Scientist: This site on a putative transcriptional regulator from Desulfuromonadales mixes aromatic rings with acidic side chains, mostly along helices. How does a nanobody cover the greasy parts while leaving the charges water or polar partners?

The target is: MARTRDFDDFLNEWLKDPENAATFLNAMIEEEKRIFFLPALRQVAKAWGGLSLLADLSDISKSTMYRALSKQGNPDFRQITSMLDSMGFRLTVEPVATTR

The starting nanobody is: QVQLQESGGGLVQAGGSLRLSCAGSGRGFSSYAMAWFRQAPGKEREFVSSISSSGGSTVYRDSVKGRFTIARDNAANAVYLQMNSLKPEDTAVYYCAAFNPFSFKEYWGQGTQVTVSS

Folding the sequences together gives this model.
């Protein structure tokens, strides 16, 4: 999939709205899209002032933040929840609705 | 596939108003986020405003906040940009675009010229 500069500009602006950002992240939690969750989180952080600002608002050092959200990053659950909390997001757990 | 056609551009005095329309055709118009971009001569195309597929969330470039209003009518397959308090700096070709952030698909109209005279 190719991402044009105009698409990236749209996405960066669109994600500045917290509801759009939450919808975007929630879509990447779905089973088939989970590999995109960290890239999506990085995109939201970029839209919201960058990784350095997110690190300042979180209990995570800047070097750890850049590594955690890098292409090869593997942040632990505590790091992810701290990032989301700093953005004003809350993870919730809901039972999976059984299908008929 | 979505096809888009803008209308409503023209020449207007500074301080005036225009309403741009974007007519969509094709399946799935209501499932796309819609956006307006503009391009002035010799400049790069720039984001102006967007609206979520449901219409519940809108985003504006800082320089147009309070002057421009984006709206959509999914039953009519249309998106609108109400432009008030126009300035010469708003002179540009305005493009309507449909984006799917989840699949990175984008579709563009042909553009409509807006000229604001001082």
């Amino acid at each position: 999939m190719a991402r044009t500069r105009d698409f990236d500009d749209f996405l960066n602006e669109w994600l500045k709205d917290p509801e759009n950002a939450a919808t975007f992240l929630n879509a990447m939690i779905e089973e088939e899209k989970r590999i995109f969750f960290l890239p999506a989180l990085r995109q939201v952080a970029k839209a919201w002032g960058g990784l350095s600002l997110l690190a300042d608002l979180s209990d995570i050092s800047k070097s750890t933040m850049y590594r955690a959200l890098s292409k090869q990053g593997n942040p632990d659950f505590r790091q992810i929840t701290s990032m989301l909390d700093s953005m004003g997001f809350r993870l919730t757990v809901e039972p999976v609705a059984t299908t008929r | 596939q979505v096809q888009l056609q803008e209308s409503g551009g023209g020449l207007v005095q500074a301080g005036g108003s225009l309403r741009l329309s974007c007519a969509g055709s094709g399946r799935g118009f209501s499932s796309y986020a819609m956006a307006w971009f503009r391009q002035a001569p010799g400049k790069e195309r720039e984001f102006v405003s967007s609206i979520s597929s449901s219409g519940g969330s809108t985003v504006y470039r800082d320089s147009v906040k309070g002057r421009f209003t984006i709206a959509r009518d999914n039953a009519a397959n249309a998106v609108y940009l109400q432009m008030n308090s126009l300035k010469p700096e708003d002179t540009a070709v305005y493009y309507c675009a449909a984006f799917n952030p989840f699949s990175f698909k984008e579709y563009w109209g042909q553009g409509t010229q807006v000229t604001v005279s001082s």

Colleague: All structures and outcomes here are computed, and none is confirmed by experiment. Numbering is sequential along each chain, not by an antibody scheme. Initially, the binder's Ala33, Ala35, Phe37, Phe47, Ser50, Phe99 and Pro101 surround target Phe10. Its CDR3 loop also covers target Phe7, Trp14 and Phe24, while framework Glu44 and Arg45 form salt bridges with target Arg5 and Asp6.

Scientist: In the binder, what comes of alanine 33 to threonine in CDR1, with serine 57 to asparagine in CDR2?

Colleague: The pair is predicted to impair binding. Thr33 keeps alanine's contact with target Phe10, but binder Ala35 loses its own. Position 57 trades a hydrogen bond to target Glu19 for bonds to Asp17 and Asn20. Neither edit can be blamed alone, and the start remains the working design.

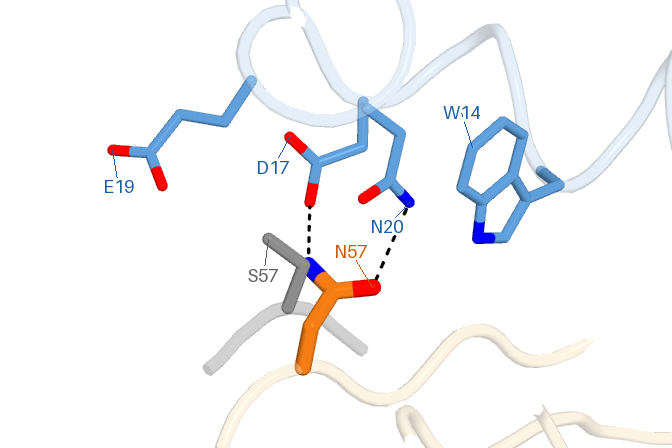
Serine 57 to asparagine near target Asp17, Glu19 and Asn20, with the old side chain gray, the new orange and target residues blue. Throughout, dashed lines are the polar contacts of just the one model drawn; the discussion ignores those that don't recur across predictions.

Scientist: And those same edits plus glycine 55 to lysine in CDR2?

Colleague: This variant is predicted to improve binding, and all three edits enter the working design. Lys55 grazes target Glu19, where glycine has no steady contact. Binder Asn57 hydrogen-bonds to target Asp17 and Asn20, and binder Ser52 gains bonds to target Trp14 and Asn20. Only lysine separates this from the previous variant, so it makes the difference here, perhaps because positive charge suits this acidic edge.

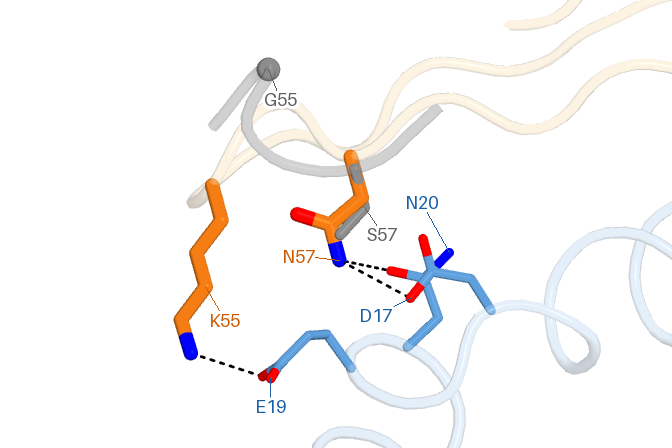
Serine 57 to asparagine and glycine 55 to lysine, with target Asp17, Glu19 and Asn20.

Scientist: What about serine 50 to lysine in CDR2 and phenylalanine 104 to glutamate in CDR3?

Colleague: They are predicted to impair binding greatly. In the working design, Ser50 lightly touches target Phe10 and Trp14, and Phe104 lies against target Met1, Arg3 and Phe7. The variant has no reliable placement, so its contacts are unknown, but charges beside aromatic rings may be costly to bury.

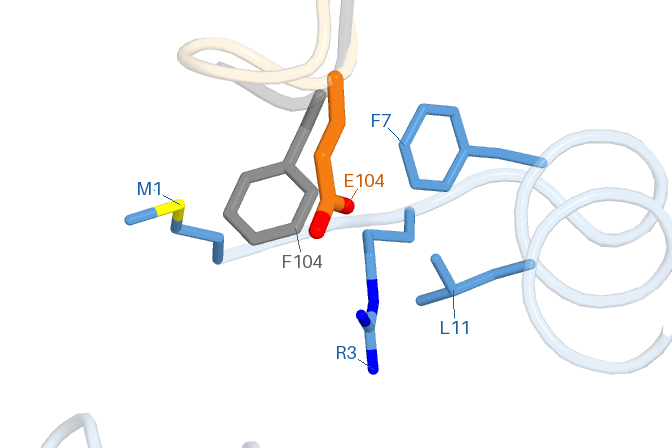
Phenylalanine 104 to glutamate, overlaid on the working design's pose, with target Met1, Arg3 and Phe7.

Scientist: Serine 50 to glycine, with proline 101 to asparagine in CDR3?

Colleague: Predicted binding is severely impaired, and no dependable complex emerges. Pro101 ordinarily rests against target Trp14. Asparagine removes its nonpolar ring, and both edits free the backbone, which could loosen the loops.

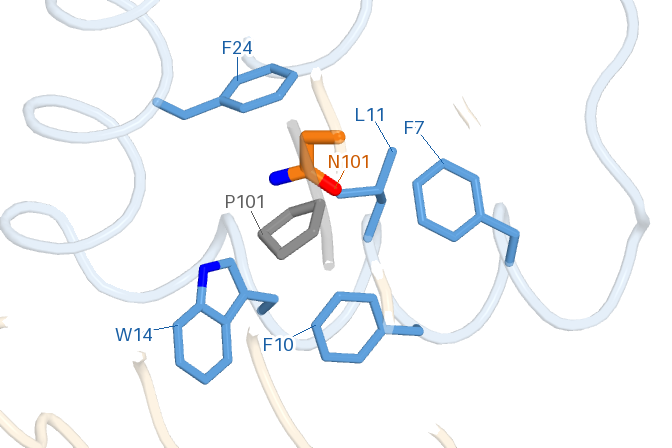
Proline 101 to asparagine, with target Phe7, Phe10 and Trp14.

Scientist: How about lysine 55 to glycine, asparagine 57 to serine and, in CDR3, phenylalanine 99 to methionine?

Colleague: Together they are predicted to impair binding. Met99 still meets target Phe7 and Phe10. However, Gly55 does not reach target Glu19, Ser57 keeps the bond to target Asp17 but not Asn20, and binder Ser52 loses its hydrogen bonds. The thinner polar network is a plausible cause, though methionine may contribute.

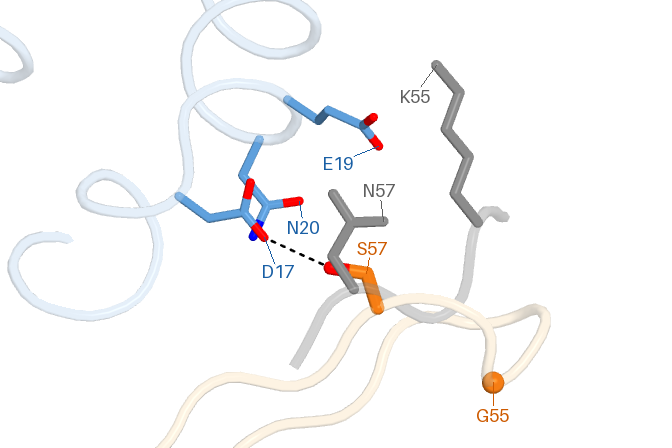
Asparagine 57 to serine and lysine 55 to glycine, with target Asp17, Glu19 and Asn20.

Scientist: What happens with phenylalanine 99 to leucine, proline 101 to glutamate and phenylalanine 104 to tryptophan?

Colleague: They are predicted to impair binding sharply. The original side chains together cover target Phe7, Phe10 and Trp14. Without a trustworthy new structure, I can only infer that added charge and altered shapes fit this aromatic patch poorly.

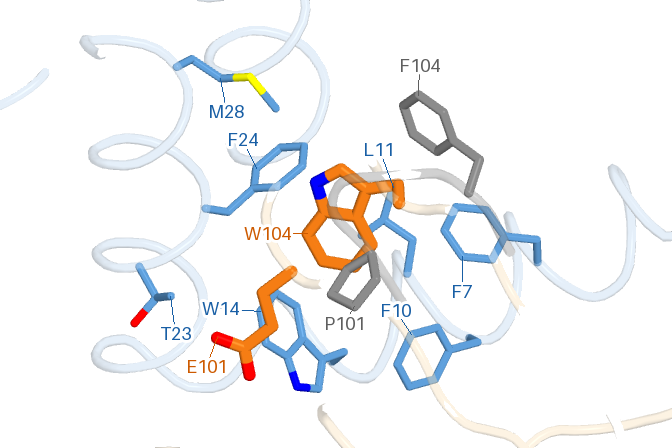
Phenylalanine 104 to tryptophan and proline 101 to glutamate, with target Phe7, Phe10 and Trp14.

Scientist: And threonine 33 to leucine, phenylalanine 102 to leucine and phenylalanine 104 to serine?

Colleague: A large impairment of binding is predicted, with the nanobody's position unresolved. Beforehand, Thr33 touches target Phe10, Phe102 in CDR3 covers target Thr23, Phe24 and Ala27, and Phe104 reaches target Phe7. Serine offers much less nonpolar surface and Leu33 might crowd its neighbours, but these effects cannot be separated.

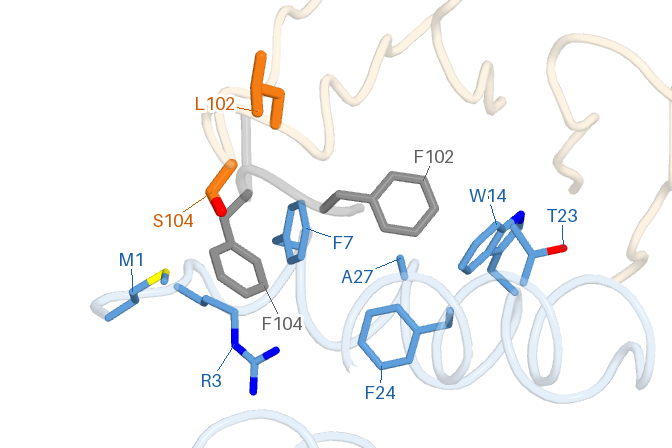
Phenylalanine 102 to leucine and phenylalanine 104 to serine, overlaid on the working design's pose, with target Phe7, Thr23, Phe24 and Ala27.

Scientist: Suppose lysine 55 to glycine and asparagine 57 to serine come with phenylalanine 99 to leucine?

Colleague: That is predicted to impair binding. Leu99 retains contact with target Phe7 and Phe10, although binder Phe37 loses the latter. Gly55 gives up target Glu19, Ser57 merely brushes target Asp17 and Asn20, and binder Ser52 loses its bond to target Trp14. As in the methionine version, the CDR2 reversions are plausible contributors.

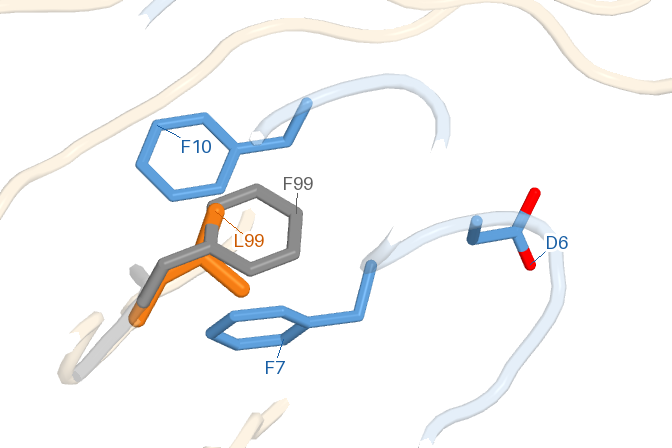
Phenylalanine 99 to leucine, with target Asp6, Phe7 and Phe10.

Scientist: What of asparagine 57 to glutamine with glutamate 106 to tryptophan in CDR3?

Colleague: This pair is predicted to impair binding heavily, leaving no credible arrangement. Asn57 normally hydrogen-bonds to target Asp17 and Asn20, while Glu106 bonds to target Thr4 and touches Phe7. Glutamine may overshoot its partners, and tryptophan cannot accept hydrogen bonds as a carboxylate does.

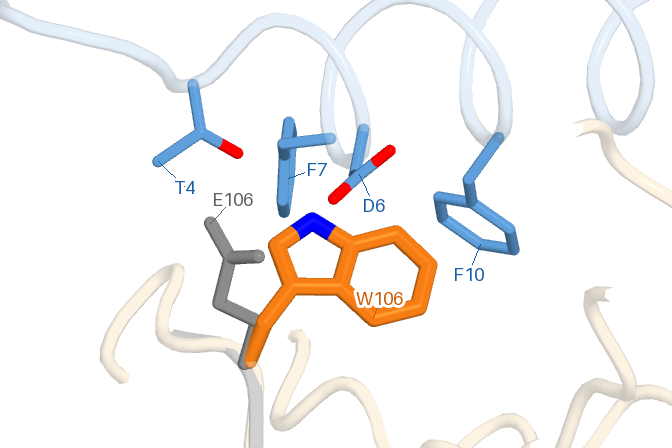
Glutamate 106 to tryptophan, overlaid on the working design's pose, with target Thr4, Asp6 and Phe7.

Scientist: Serine 52 to glycine in CDR2, proline 101 to aspartate and phenylalanine 104 to tryptophan?

Colleague: Binding is predicted to be greatly impaired. Glycine lacks the hydroxyl that Ser52 offers near its partners, target Trp14 and Asn20. Aspartate could put charge against that same tryptophan, and Trp104 adds bulk near target Phe7. These are inferences, since the new geometry is uncertain.

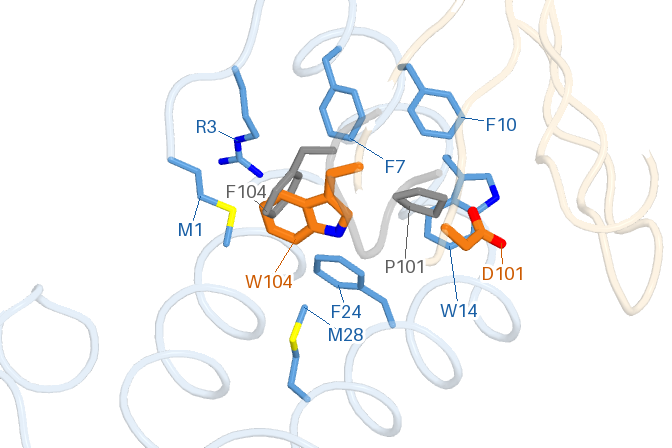
Phenylalanine 104 to tryptophan and proline 101 to aspartate, overlaid on the working design's pose, with target Phe7, Phe10 and Trp14.

Scientist: How does threonine 33 to alanine fare with phenylalanine 99 to leucine?

Colleague: It is predicted to impair binding severely, with no settled placement. Both original residues touch target Phe10. Yet Ala33 and Leu99 each keep that contact in earlier designs, so the contacts do not explain a loss this large.

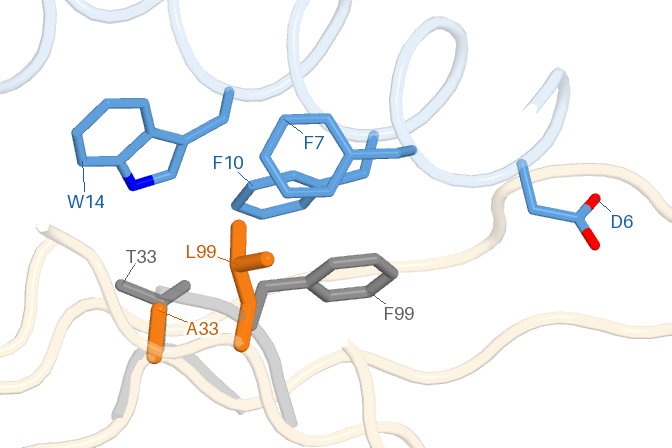
Phenylalanine 99 to leucine and threonine 33 to alanine, overlaid on the working design's pose, with target Phe7, Phe10 and Trp14.

Scientist: And threonine 33 to phenylalanine with lysine 55 to histidine?

Colleague: Those edits are predicted to impair binding drastically, and new contacts cannot be assigned. A ring may not fit where threonine meets target Phe10, and mostly neutral histidine would weaken any attraction to target Glu19.

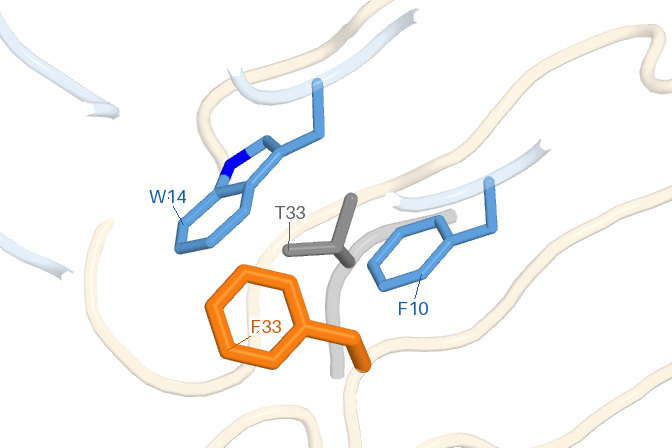
Threonine 33 to phenylalanine, with target Phe10 and Trp14.

Scientist: Further along CDR2, what about threonine 58 to isoleucine and valine 59 to tyrosine?

Colleague: Predicted binding is sharply impaired. Thr58 only skims target Asp17, and Val59 sits against target Glu13. Bulkier side chains may suit this acidic rim poorly, though there is no reliable structure to show it.

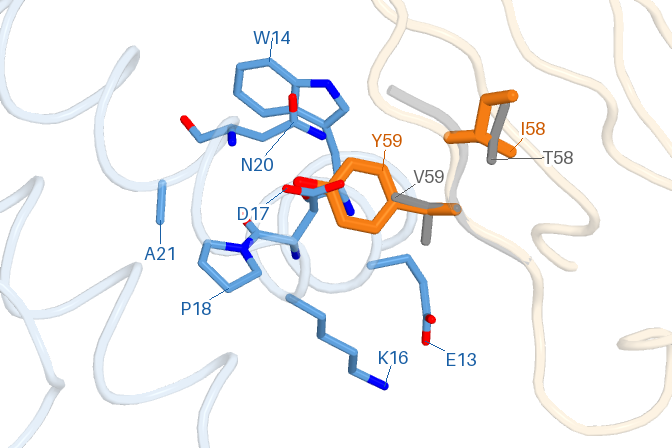
Valine 59 to tyrosine and threonine 58 to isoleucine, overlaid on the working design's pose, with target Glu13, Trp14 and Asp17.

Scientist: What follows from serine 52 to threonine, valine 59 to isoleucine and proline 101 to tryptophan?

Colleague: The combination is predicted to impair binding greatly, leaving the complex undefined. Ser52 and Pro101 both meet target Trp14, with Val59 against neighbouring target Glu13. Every replacement is larger, so crowding is a reasonable guess.

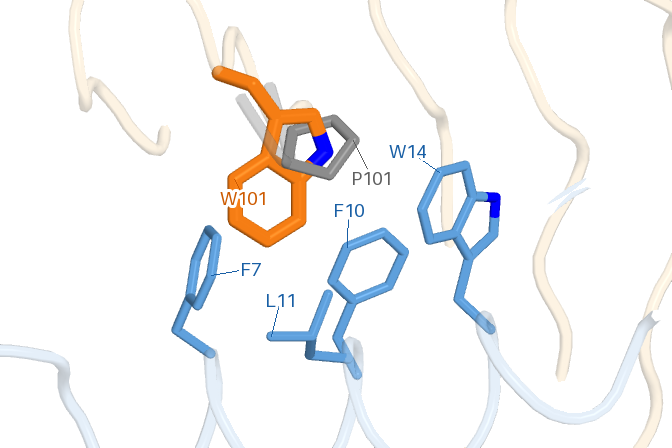
Proline 101 to tryptophan, overlaid on the working design's pose, with target Phe7, Phe10 and Trp14.

Scientist: What about asparagine 57 to glutamine, with phenylalanine 104 to leucine and lysine 105 to serine in CDR3?

Colleague: These are predicted to impair binding heavily, and the nanobody's placement becomes uncertain. In the working design, Asn57 bonds to target Asp17 and Asn20, Phe104 covers target Met1, Arg3 and Phe7, and Lys105 just grazes that Phe7. A longer amide might disturb the hydrogen bonds, and branched leucine might lack the necessary reach.

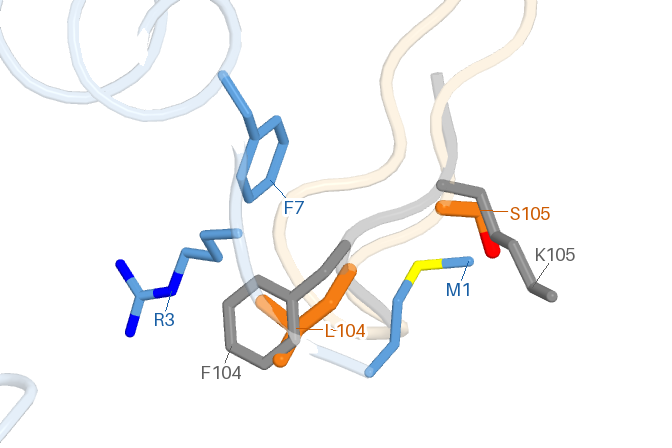
Phenylalanine 104 to leucine and lysine 105 to serine, with target Met1, Arg3 and Phe7.

Scientist: And serine 52 to leucine with proline 101 to tryptophan?

Colleague: A large impairment of binding is predicted, without a dependable placement. Leucine's side chain cannot hydrogen-bond to target Trp14 or Asn20, and tryptophan replaces compact proline beside target Trp14. Every variant replacing Pro101 so far fares very poorly, which suggests it matters, although none changes it alone.

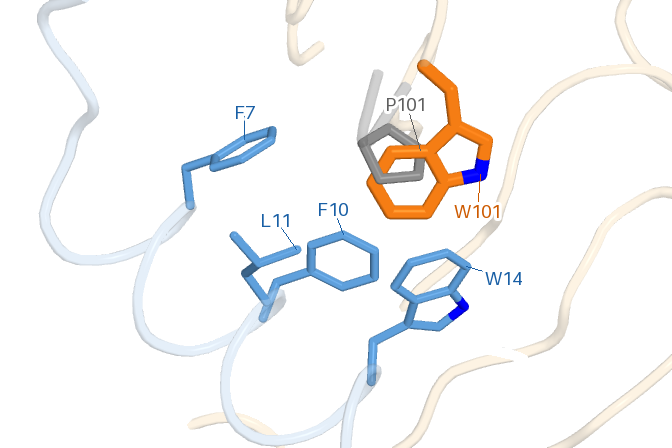
Proline 101 to tryptophan, overlaid on the working design's pose, with target Phe7, Phe10 and Trp14.

Scientist: How about threonine 33 to isoleucine with phenylalanine 99 to methionine?

Colleague: That pair is predicted to impair binding severely, and no convincing complex results. Thr33 and Phe99 both lie against target Phe10, with Phe99 also meeting target Phe7. Met99 keeps those contacts in an earlier variant, so the larger isoleucine, or reshaping both neighbours at once, may be the trouble.

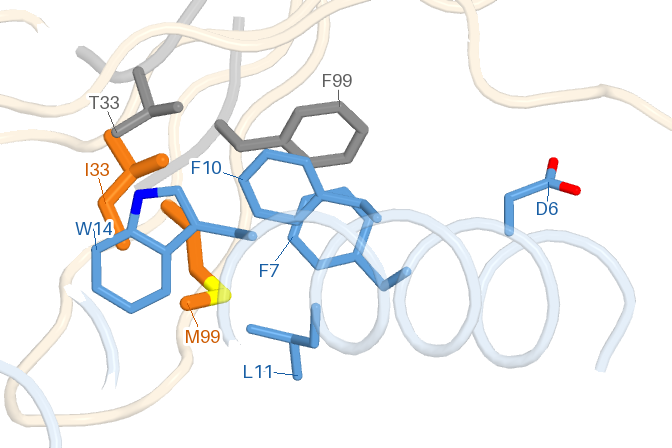
Phenylalanine 99 to methionine and threonine 33 to isoleucine, with target Phe7, Phe10 and Trp14.

Scientist: What comes of phenylalanine 102 to methionine with phenylalanine 104 to methionine?

Colleague: They are predicted to improve binding, and both join the working design. Met102 keeps the contacts with target Thr23, Phe24 and Ala27, and Met104 those with target Met1, Arg3 and Phe7. Binder Glu106 loses its contact with target Phe7 and sits near the like charge of target Asp6, so the contacts do not explain the gain. Flexible, unbranched side chains may settle better on these surfaces, but neither edit can be credited alone.

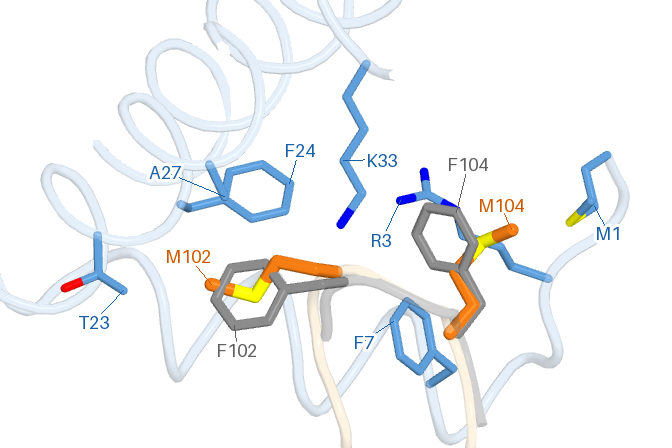
Phenylalanine 102 to methionine and phenylalanine 104 to methionine, with target Met1, Arg3, Phe7, Thr23, Phe24 and Ala27.

Scientist: Which design comes out best overall?

Colleague: This one, carrying Thr33, Lys55, Asn57, Met102 and Met104. It is predicted to bind far better than the start, with moderate confidence in the modelled interface, where Lys55 now forms a salt bridge with target Glu19.

Its sequence is: QVQLQESGGGLVQAGGSLRLSCAGSGRGFSSYTMAWFRQAPGKEREFVSSISSSKGNTVYRDSVKGRFTIARDNAANAVYLQMNSLKPEDTAVYYCAAFNPMSMKEYWGQGTQVTVSS

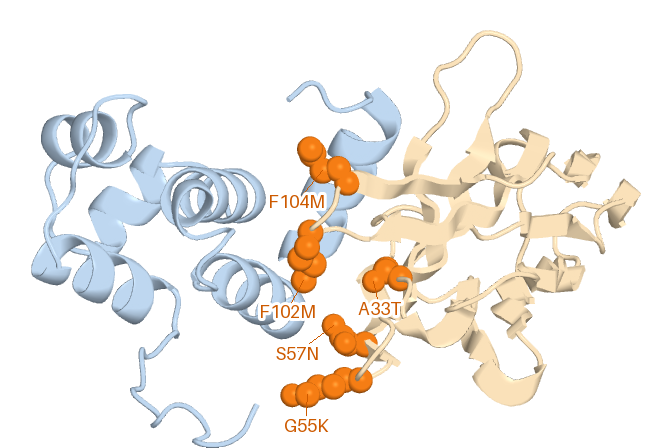
The whole final complex, with the target pale blue, the binder pale orange and side chains that differ from the start as orange spheres.

Scientist: So what does this target want from a binder?

Colleague: The predictions favor a close-fitting, largely nonpolar cover for target Phe7, Phe10 and Trp14, built from binder Phe37, Phe47 and Phe99 with compact Thr33 and Pro101. Methionines at binder positions 102 and 104 extend it toward target Phe24 and the target's N-terminus. Around it they favor polar partners: binder Ser52 and Asn57 for hydrogen bonds to target Trp14, Asp17 and Asn20, a positive residue at 55 for target Glu19, and framework Glu44 and Arg45 opposite target Arg5 and Asp6.

They disfavor charge at binder positions 50, 101 and 104, bulky side chains at 33, 52, 59 and 101, and loss of the CDR2 polar network. Those warnings rest on combined edits, so each remains an inference about the individual position.